Designing a minibinder against the phosphocarrier protein HPr

The target was HPr from Bacillota, with the sequence MVRATVKVKNKVGLHARPAALFVQEAMKYPCKITVESDGKRADAKSILQVLALGVKCGQEISIITEGENENTALQKLVSLVENGLEGA

The starting design was an 84-residue minibinder: NNEDEVIGPDQEETPQRIKRRFRRIGYRLAKEYGIDEDDVDLFADLFYLMLKNAKKGMTIREIRRLARKILEILEEEAKEERQQ

Structure prediction before any mutation:
């Protein structure tokens, strides 16, 4: 199990478009992926749970990965958030 | 036009075909609801991501509720952008 904390820089936070990009990336990995923010937890593979976190611009999230490819999954998701969730 | 008809994953479909089919339904709904062209693809993605999580699929009635929920999410995002 590994974890990292990263700040969300996207102007709308982890909402609609950024959340869809994040969740679709998380779905590529077989490991368990959890997002924590402000005392709330979400399954990173559930768009509704991620949206329910209500993460705003400037807030930090912790990404926790456990299982097969946990290091690769963490690195990719952290990079995606650090790059502003601007994928195509 | 059977409101009780269920739309869901077909057991013989590959995940890629399921995603394509669900997104296509989402595109049709987005056009029906007059969604801005810039948001149609996002609407379809959200529709797919929510419909795929419904293990038993959804009736047409439930899909209309889902579409309205997505509209609310998109409207909230647009409002937050204007407040920047």
């Amino acid at each position: 199990m590994v974890r990292a904390t990263v700040k969300v820089k996207n102007k709308v936070g982890l909402h609609a478009r950024p959340a869809a990009l994040f969740v679709q990336e998380a779905m590529k990995y077989p490991c368990k992926i959890t997002v924590e923010s402000d005392g709330k937890r979400a399954d990173a593979k559930s768009i509704l749970q991620v949206l329910a976190l209500g993460v705003k611009c400037g807030q930090e999230i912790s990404i926790i990965t456990e299982g097969e490819n946990e290091n690769t999954a963490l690195q990719k998701l952290v990079s995606l958030v650090e790059n502003g969730l601007e994928g195509a | 036009n059977n409101e009780d008809e269920v739309i869901g994953p077909d057991q013989e479909e590959t995940p890629q075909r399921i995603k394509r089919r669900f997104r296509r339904i989402g595109y049709r709904l987005a056009k029906e609801y007059g969604i801005d062209e810039d948001d149609v693809d996002l609407f379809a993605d959200l529709f797919y991501l929510m419909l795929k999580n419904a293990k038993k699929g959804m009736t047409i009635r439930e899909i209309r509720r889902l579409a309205r929920k997505i509209l609310e999410i998109l409207e909230e995002e647009a409002k937050e952008e204007r407040q920047q």

The target's site was largely helical. One part held His15, Ala16 and Arg17 and continued through Ala20, Val23, Gln24 and Met27. The other ran from Asp43, Lys45 and Ser46 into a hydrophobic patch of Ile47, Leu48 and Leu51. The binder faced this surface mainly with its second and third helices. Structures and outcomes alike came from computer prediction, not from measurement. Each step changed the incumbent, meaning the best design up to that point.

The first step was Arg20→Glu/Met50→Glu, and predicted affinity for the target was higher than that of the starting design. Binder position 20, in helix 1, made no lasting contact with either side chain. Met50, in helix 2, had rested against the target's Ile47 and Leu48. Glu50 kept that packing and added hydrogen bonds to Ser46 and the backbone of Ile47. Backbone NH groups at the start of a helix are natural partners for a carboxylate, which may explain the gain, although the two changes were not separated. The binder's Lys19 lost a hydrogen bond to Gln24, and its Leu49 lost touch with Ile47. Both changes were carried forward.

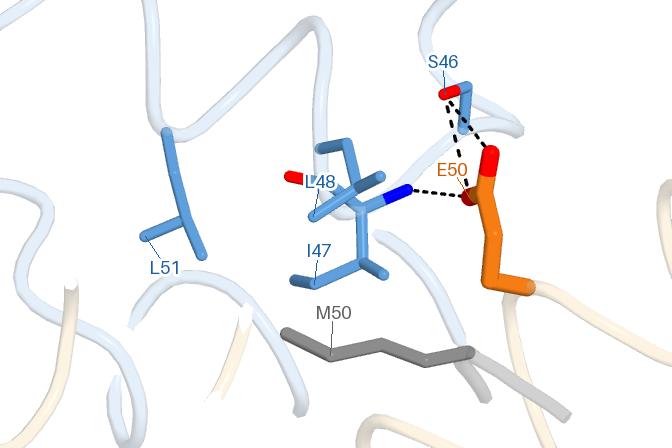
Met50→Glu beside the target's Ser46, Ile47, Leu48 and Leu51, with the old side chain gray, the new one orange and the target's residues blue. Here and below, any dashes link polar atoms that lie close in one sampled model; the discussion ignores those that don't recur across predictions.

Next, the Glu50→Phe/Glu77→Lys variant was predicted to perform far worse than the incumbent. No reliable bound arrangement emerged. Glu77, in helix 3, had lain against the target's His15 and Ala16 and hydrogen-bonded to the Ala16 backbone. Neither phenylalanine nor lysine can accept hydrogen bonds as glutamate does, so either change could have been responsible.

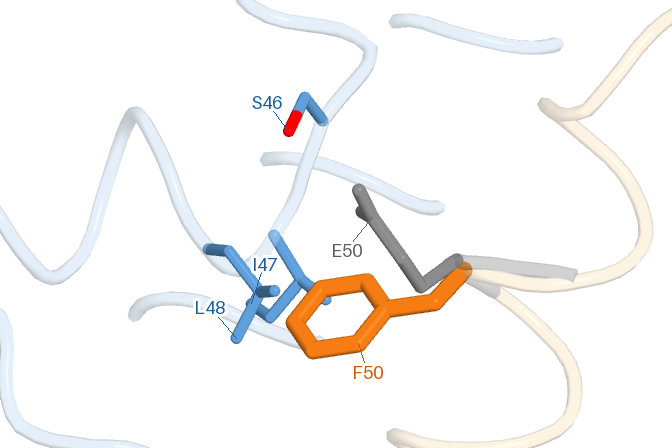
Glu50→Phe laid onto the earlier design's pose, near the target's Ser46, Ile47 and Leu48.

Leu42→Gln/Glu77→Leu was expected to leave the binder holding the target much less tightly. The model could not place this variant with confidence. Leu42, in helix 2, had covered the target's Ala16 and Arg17. The pair made that greasy contact polar while removing the hydrogen-bonding group at position 77, and their effects could not be told apart.

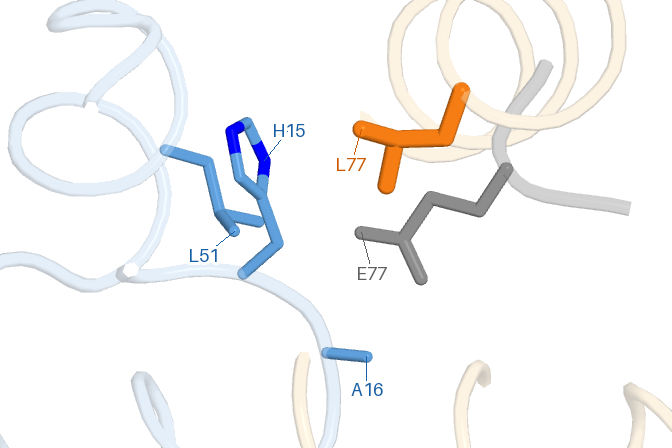
Glu77→Leu with the target's His15, Ala16 and Leu51.

For Asp38→Gln/Glu50→Trp, predicted affinity was far lower than the incumbent's. Again the binding mode was uncertain. The binder's Asp38 had only grazed the target's Arg17, whereas Glu50 had both packed and hydrogen-bonded. A bulky indole in place of the carboxylate was therefore the likelier cause, though the lost charge near Arg17 may have contributed.

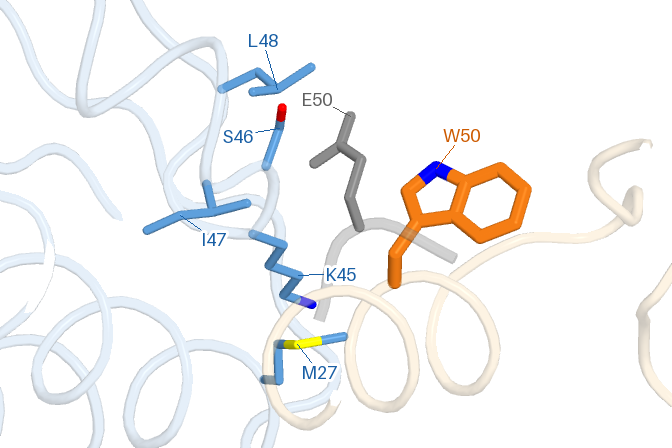
Glu50→Trp laid onto the earlier design's pose, among the target's Met27, Lys45, Ser46, Ile47 and Leu48.

The Leu46→Met variant performed better than the incumbent in the prediction. Both side chains reached from helix 2 to the target's Ala16 and Ile47, a nonpolar surface suited to either. The new contact appeared elsewhere, as a hydrogen bond from the binder's Asn53 to the target's Asp43. The more flexible methionine may have let the helix settle a little differently. Met46 was kept.

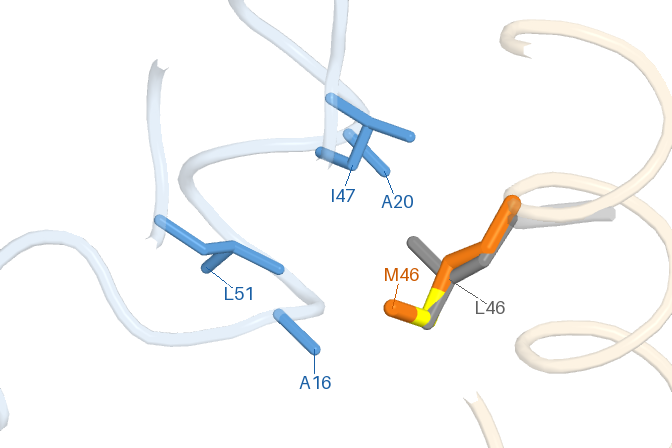
Leu46→Met with the target's Ala16, Ala20, Ile47 and Leu51.

With Arg17→Glu/Tyr27→Leu/Leu66→Ile, the binder was predicted to bind far less tightly. Its own Arg17 and Tyr27, in helix 1, had no regular partners on the target, nor did their replacements. Leu66, in helix 3, had packed against the target's Leu48, which isoleucine scarcely reached. Glu50 also lost its packing on Ser46 and Ile47, and the Asn53 bond to Asp43 disappeared. The interface seemed to have loosened, but no single change could be blamed.

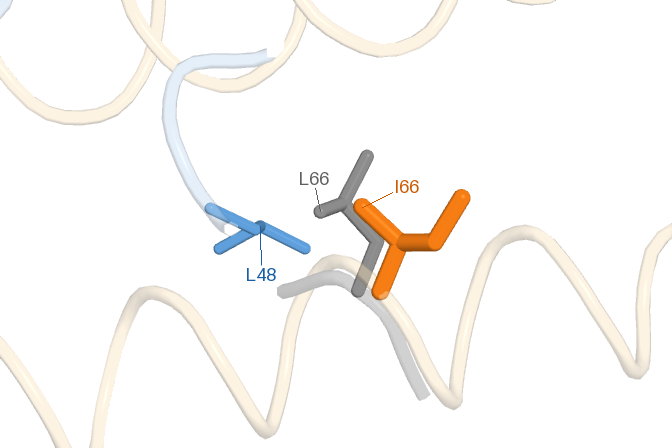
Leu66→Ile beside the target's Leu48.

For Phe47→Leu in the binder's helix 2, computed affinity was far below the incumbent's. Neither residue made steady contact with the target, so the contacts did not explain the loss. Possibly the aromatic ring supported the binder's own fold, holding the neighboring positions 46 and 50 in place.

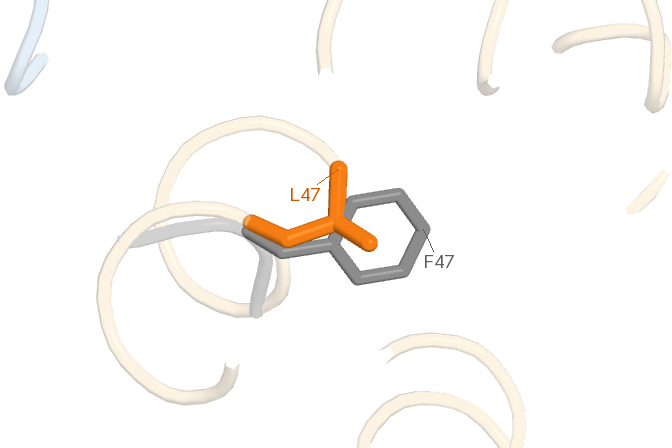
Phe47→Leu in the binder, with no target residue close enough to be drawn.

The Asp45→Glu/Met46→Leu/Lys52→Ala variant was predicted to outperform the incumbent. All three positions lay in helix 2. Asp45 had only brushed the target's Gln24, while glutamate, one methylene longer, formed a hydrogen bond with it. Leu46 covered Ala16 and Ile47 as methionine had, and Ala52 gave up most of the lysine's contact with the target's Met27. The added reach at position 45 was a plausible source of the gain, but it was not tested alone. All three changes were carried forward, returning position 46 to its original leucine.

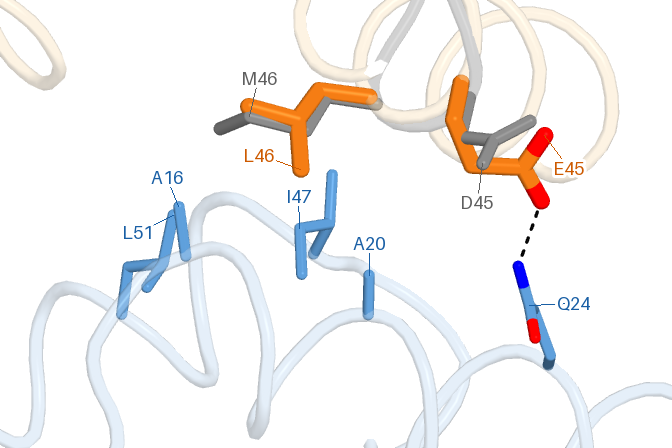
Met46→Leu/Asp45→Glu with the target's Ala16, Ala20, Gln24, Ile47 and Leu51.

Gln16→Arg/Leu66→Ile was expected to weaken the binder's hold on the target. Binder position 16, in helix 1, had no consistent contact before or after. Ile66 again made only marginal contact with the target's Leu48, and the binder's Leu49 slipped away from Val23. Thinner hydrophobic packing was a reasonable explanation, though this step could not exclude an effect of the arginine.

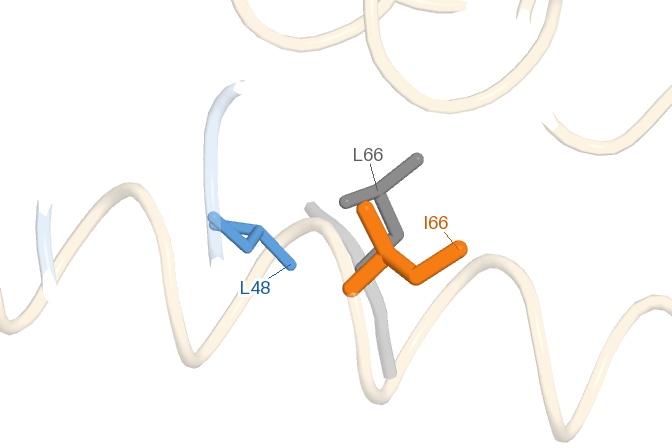
Leu66→Ile and the target's Leu48.

For Gln11→Gly, predicted affinity was similar to the incumbent's. This binder loop position had no stable contact with the target in either form, so removing the side chain apparently cost little. The incumbent stayed.

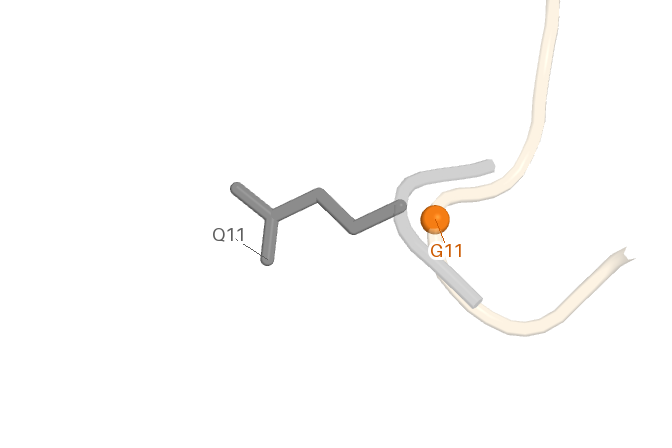
Gln11→Gly in a binder loop, with no target residue near enough to show.

The variant carrying only Leu66→Ile performed worse than the incumbent in the model. Here the weakened contact with the target's Leu48 could be tied to a single change. Leucine and isoleucine have the same atoms, but isoleucine branches nearer the backbone and presents its bulk differently, so shape appeared to matter as well as hydrophobicity. This change could account for the loss seen alongside Gln16→Arg. The much larger loss in the earlier triple change suggested that its helix 1 changes had added a cost.

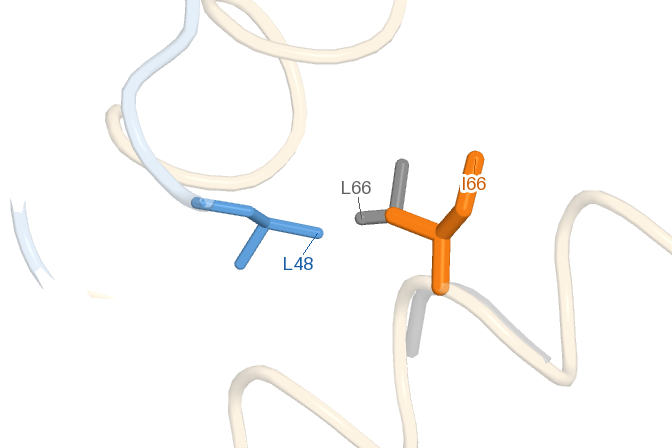
Leu66→Ile next to the target's Leu48.

Asp10→Gly/Leu46→Met/Leu66→Ile was predicted to leave the binder less tightly bound. Loop position 10 stayed clear of the target, and Met46 preserved the contacts with Ala16 and Ile47. Ile66 fell short of snug packing on Leu48, and Glu50 lost its packing against Ile47. The outcome resembled that of Ile66 alone, so methionine, though helpful earlier, did not rescue this combination.

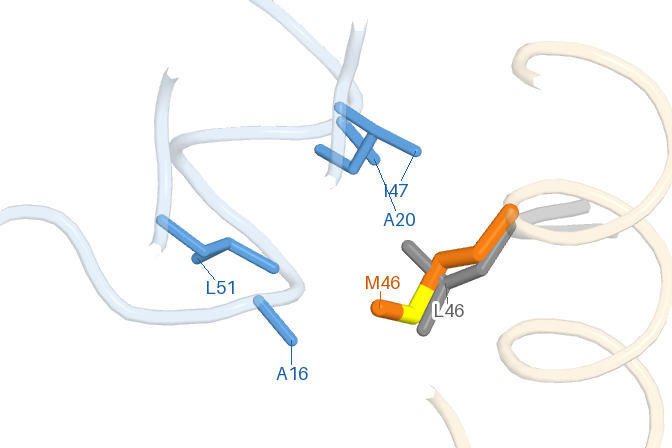
Leu46→Met near the target's Ala16, Ala20, Ile47 and Leu51.

For Glu50→Lys, predicted affinity was far lower than the incumbent's. The variant had no convincing docked position. In the incumbent, Glu50 hydrogen-bonded to the target's Ser46 and to the backbone of both Ile47 and Leu48, while packing against all three. Lysine offers a positive hydrogen-bond donor where the target seemed to favor a negative acceptor. Because this change came alone, it was the clearest evidence that position 50 mattered.

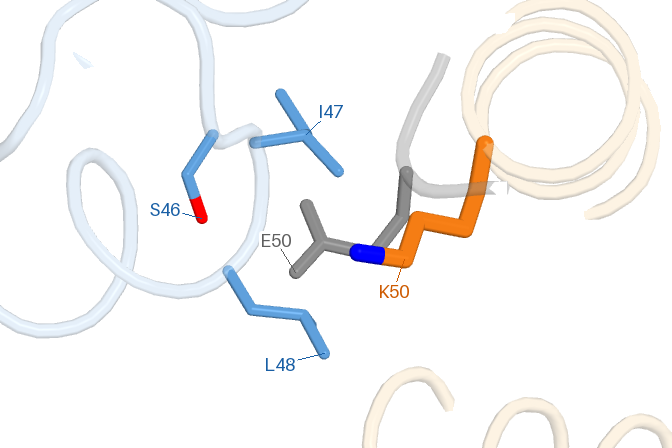
Glu50→Lys with the target's Ser46, Ile47 and Leu48.

The Leu46→Pro/Leu66→Thr variant was predicted to fare far worse than the incumbent. No dependable complex was obtained. Proline lacks the backbone NH that a helix needs and may have distorted helix 2 where it met the target's Ala16 and Ile47. Threonine is small, polar and branched like isoleucine, a poor match for the target's Leu48. Either could have caused the loss.

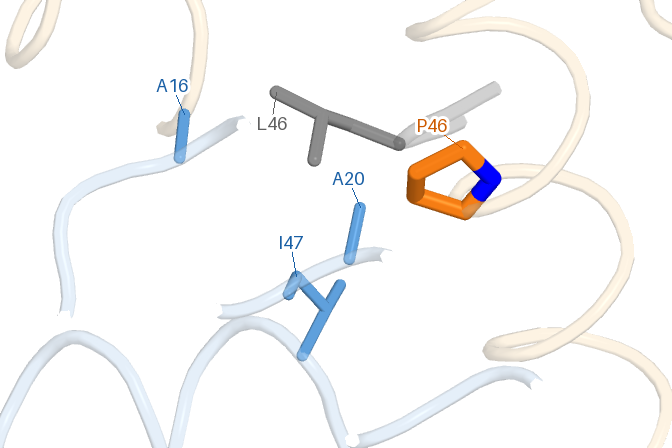
Leu46→Pro laid onto the earlier design's pose, near the target's Ala16, Ala20 and Ile47.

Glu75→Lys was expected to leave the binder holding the target about as tightly as before. Neither side chain at this helix 3 position engaged the target steadily, which probably explained why a charge reversal was tolerated. The binder's Glu81 gained packing on the target's Val12 and a hydrogen bond to His15, without a clear benefit. The change was not kept.

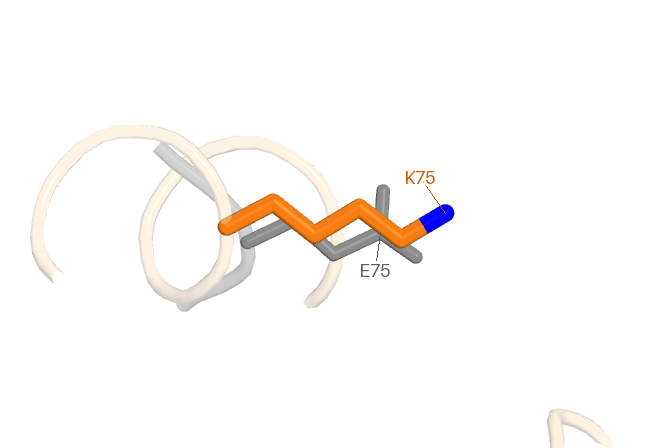
Glu75→Lys in the binder, with no target residue within drawing range.

For Glu50→Met/Ala54→Asp, computed affinity was far lower than the incumbent's. Its placement on the target was unresolved. Methionine could not supply the glutamate's hydrogen bonds around the target's Ser46. Yet the starting design had bound in the model with Met50, so the new charge at loop position 54, where alanine had no steady target contact, or the changes accumulated since may have shared the blame.

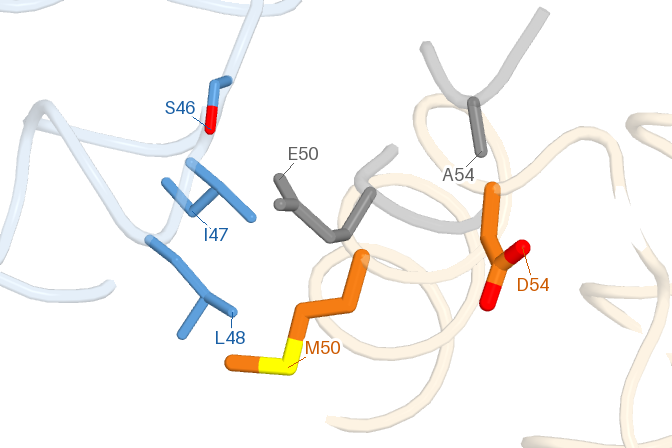
Glu50→Met/Ala54→Asp, shown with the target's Ser46, Ile47 and Leu48.

The best design overall was the one produced by Asp45→Glu/Met46→Leu/Lys52→Ala. It differed from the start by Arg20→Glu/Asp45→Glu/Met50→Glu/Lys52→Ala and was predicted to bind far better, with a confidently modelled interface. Its sequence was NNEDEVIGPDQEETPQRIKERFRRIGYRLAKEYGIDEDDVDLFAELFYLELANAKKGMTIREIRRLARKILEILEEEAKEERQQ

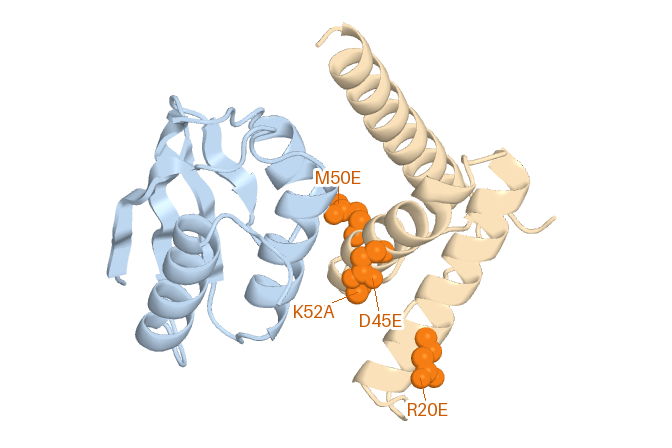
The final complex, with the target pale blue, the binder pale orange and the side chains that differ from the start as orange spheres.

The predictions favored a binder with a hydrophobic center and acidic side chains around it. Glutamate at binder position 50, bonded to the target's Ser46 and the backbone of Ile47 and Leu48, was the best-supported polar feature. The center called for leucine or methionine at 46, over Ala16 and Ile47, and leucine at 66, against Leu48. The binder's Leu42, Leu49 and Ile73 extended this packing, though none was tested alone. At the edges, Asp39 paired with the target's Arg17, Glu45 reached Gln24, and Glu77 bonded to the Ala16 backbone, with less direct evidence for each.

The predictions argued against lysine at binder position 50, isoleucine at 66, and trading the binder's Phe47 for leucine despite its lack of target contact. Combinations that put a nonpolar residue at 50, replaced Glu77 or placed proline in helix 2 also fared badly. Positions 11 and 75 tolerated the changes tried but offered no predicted gain.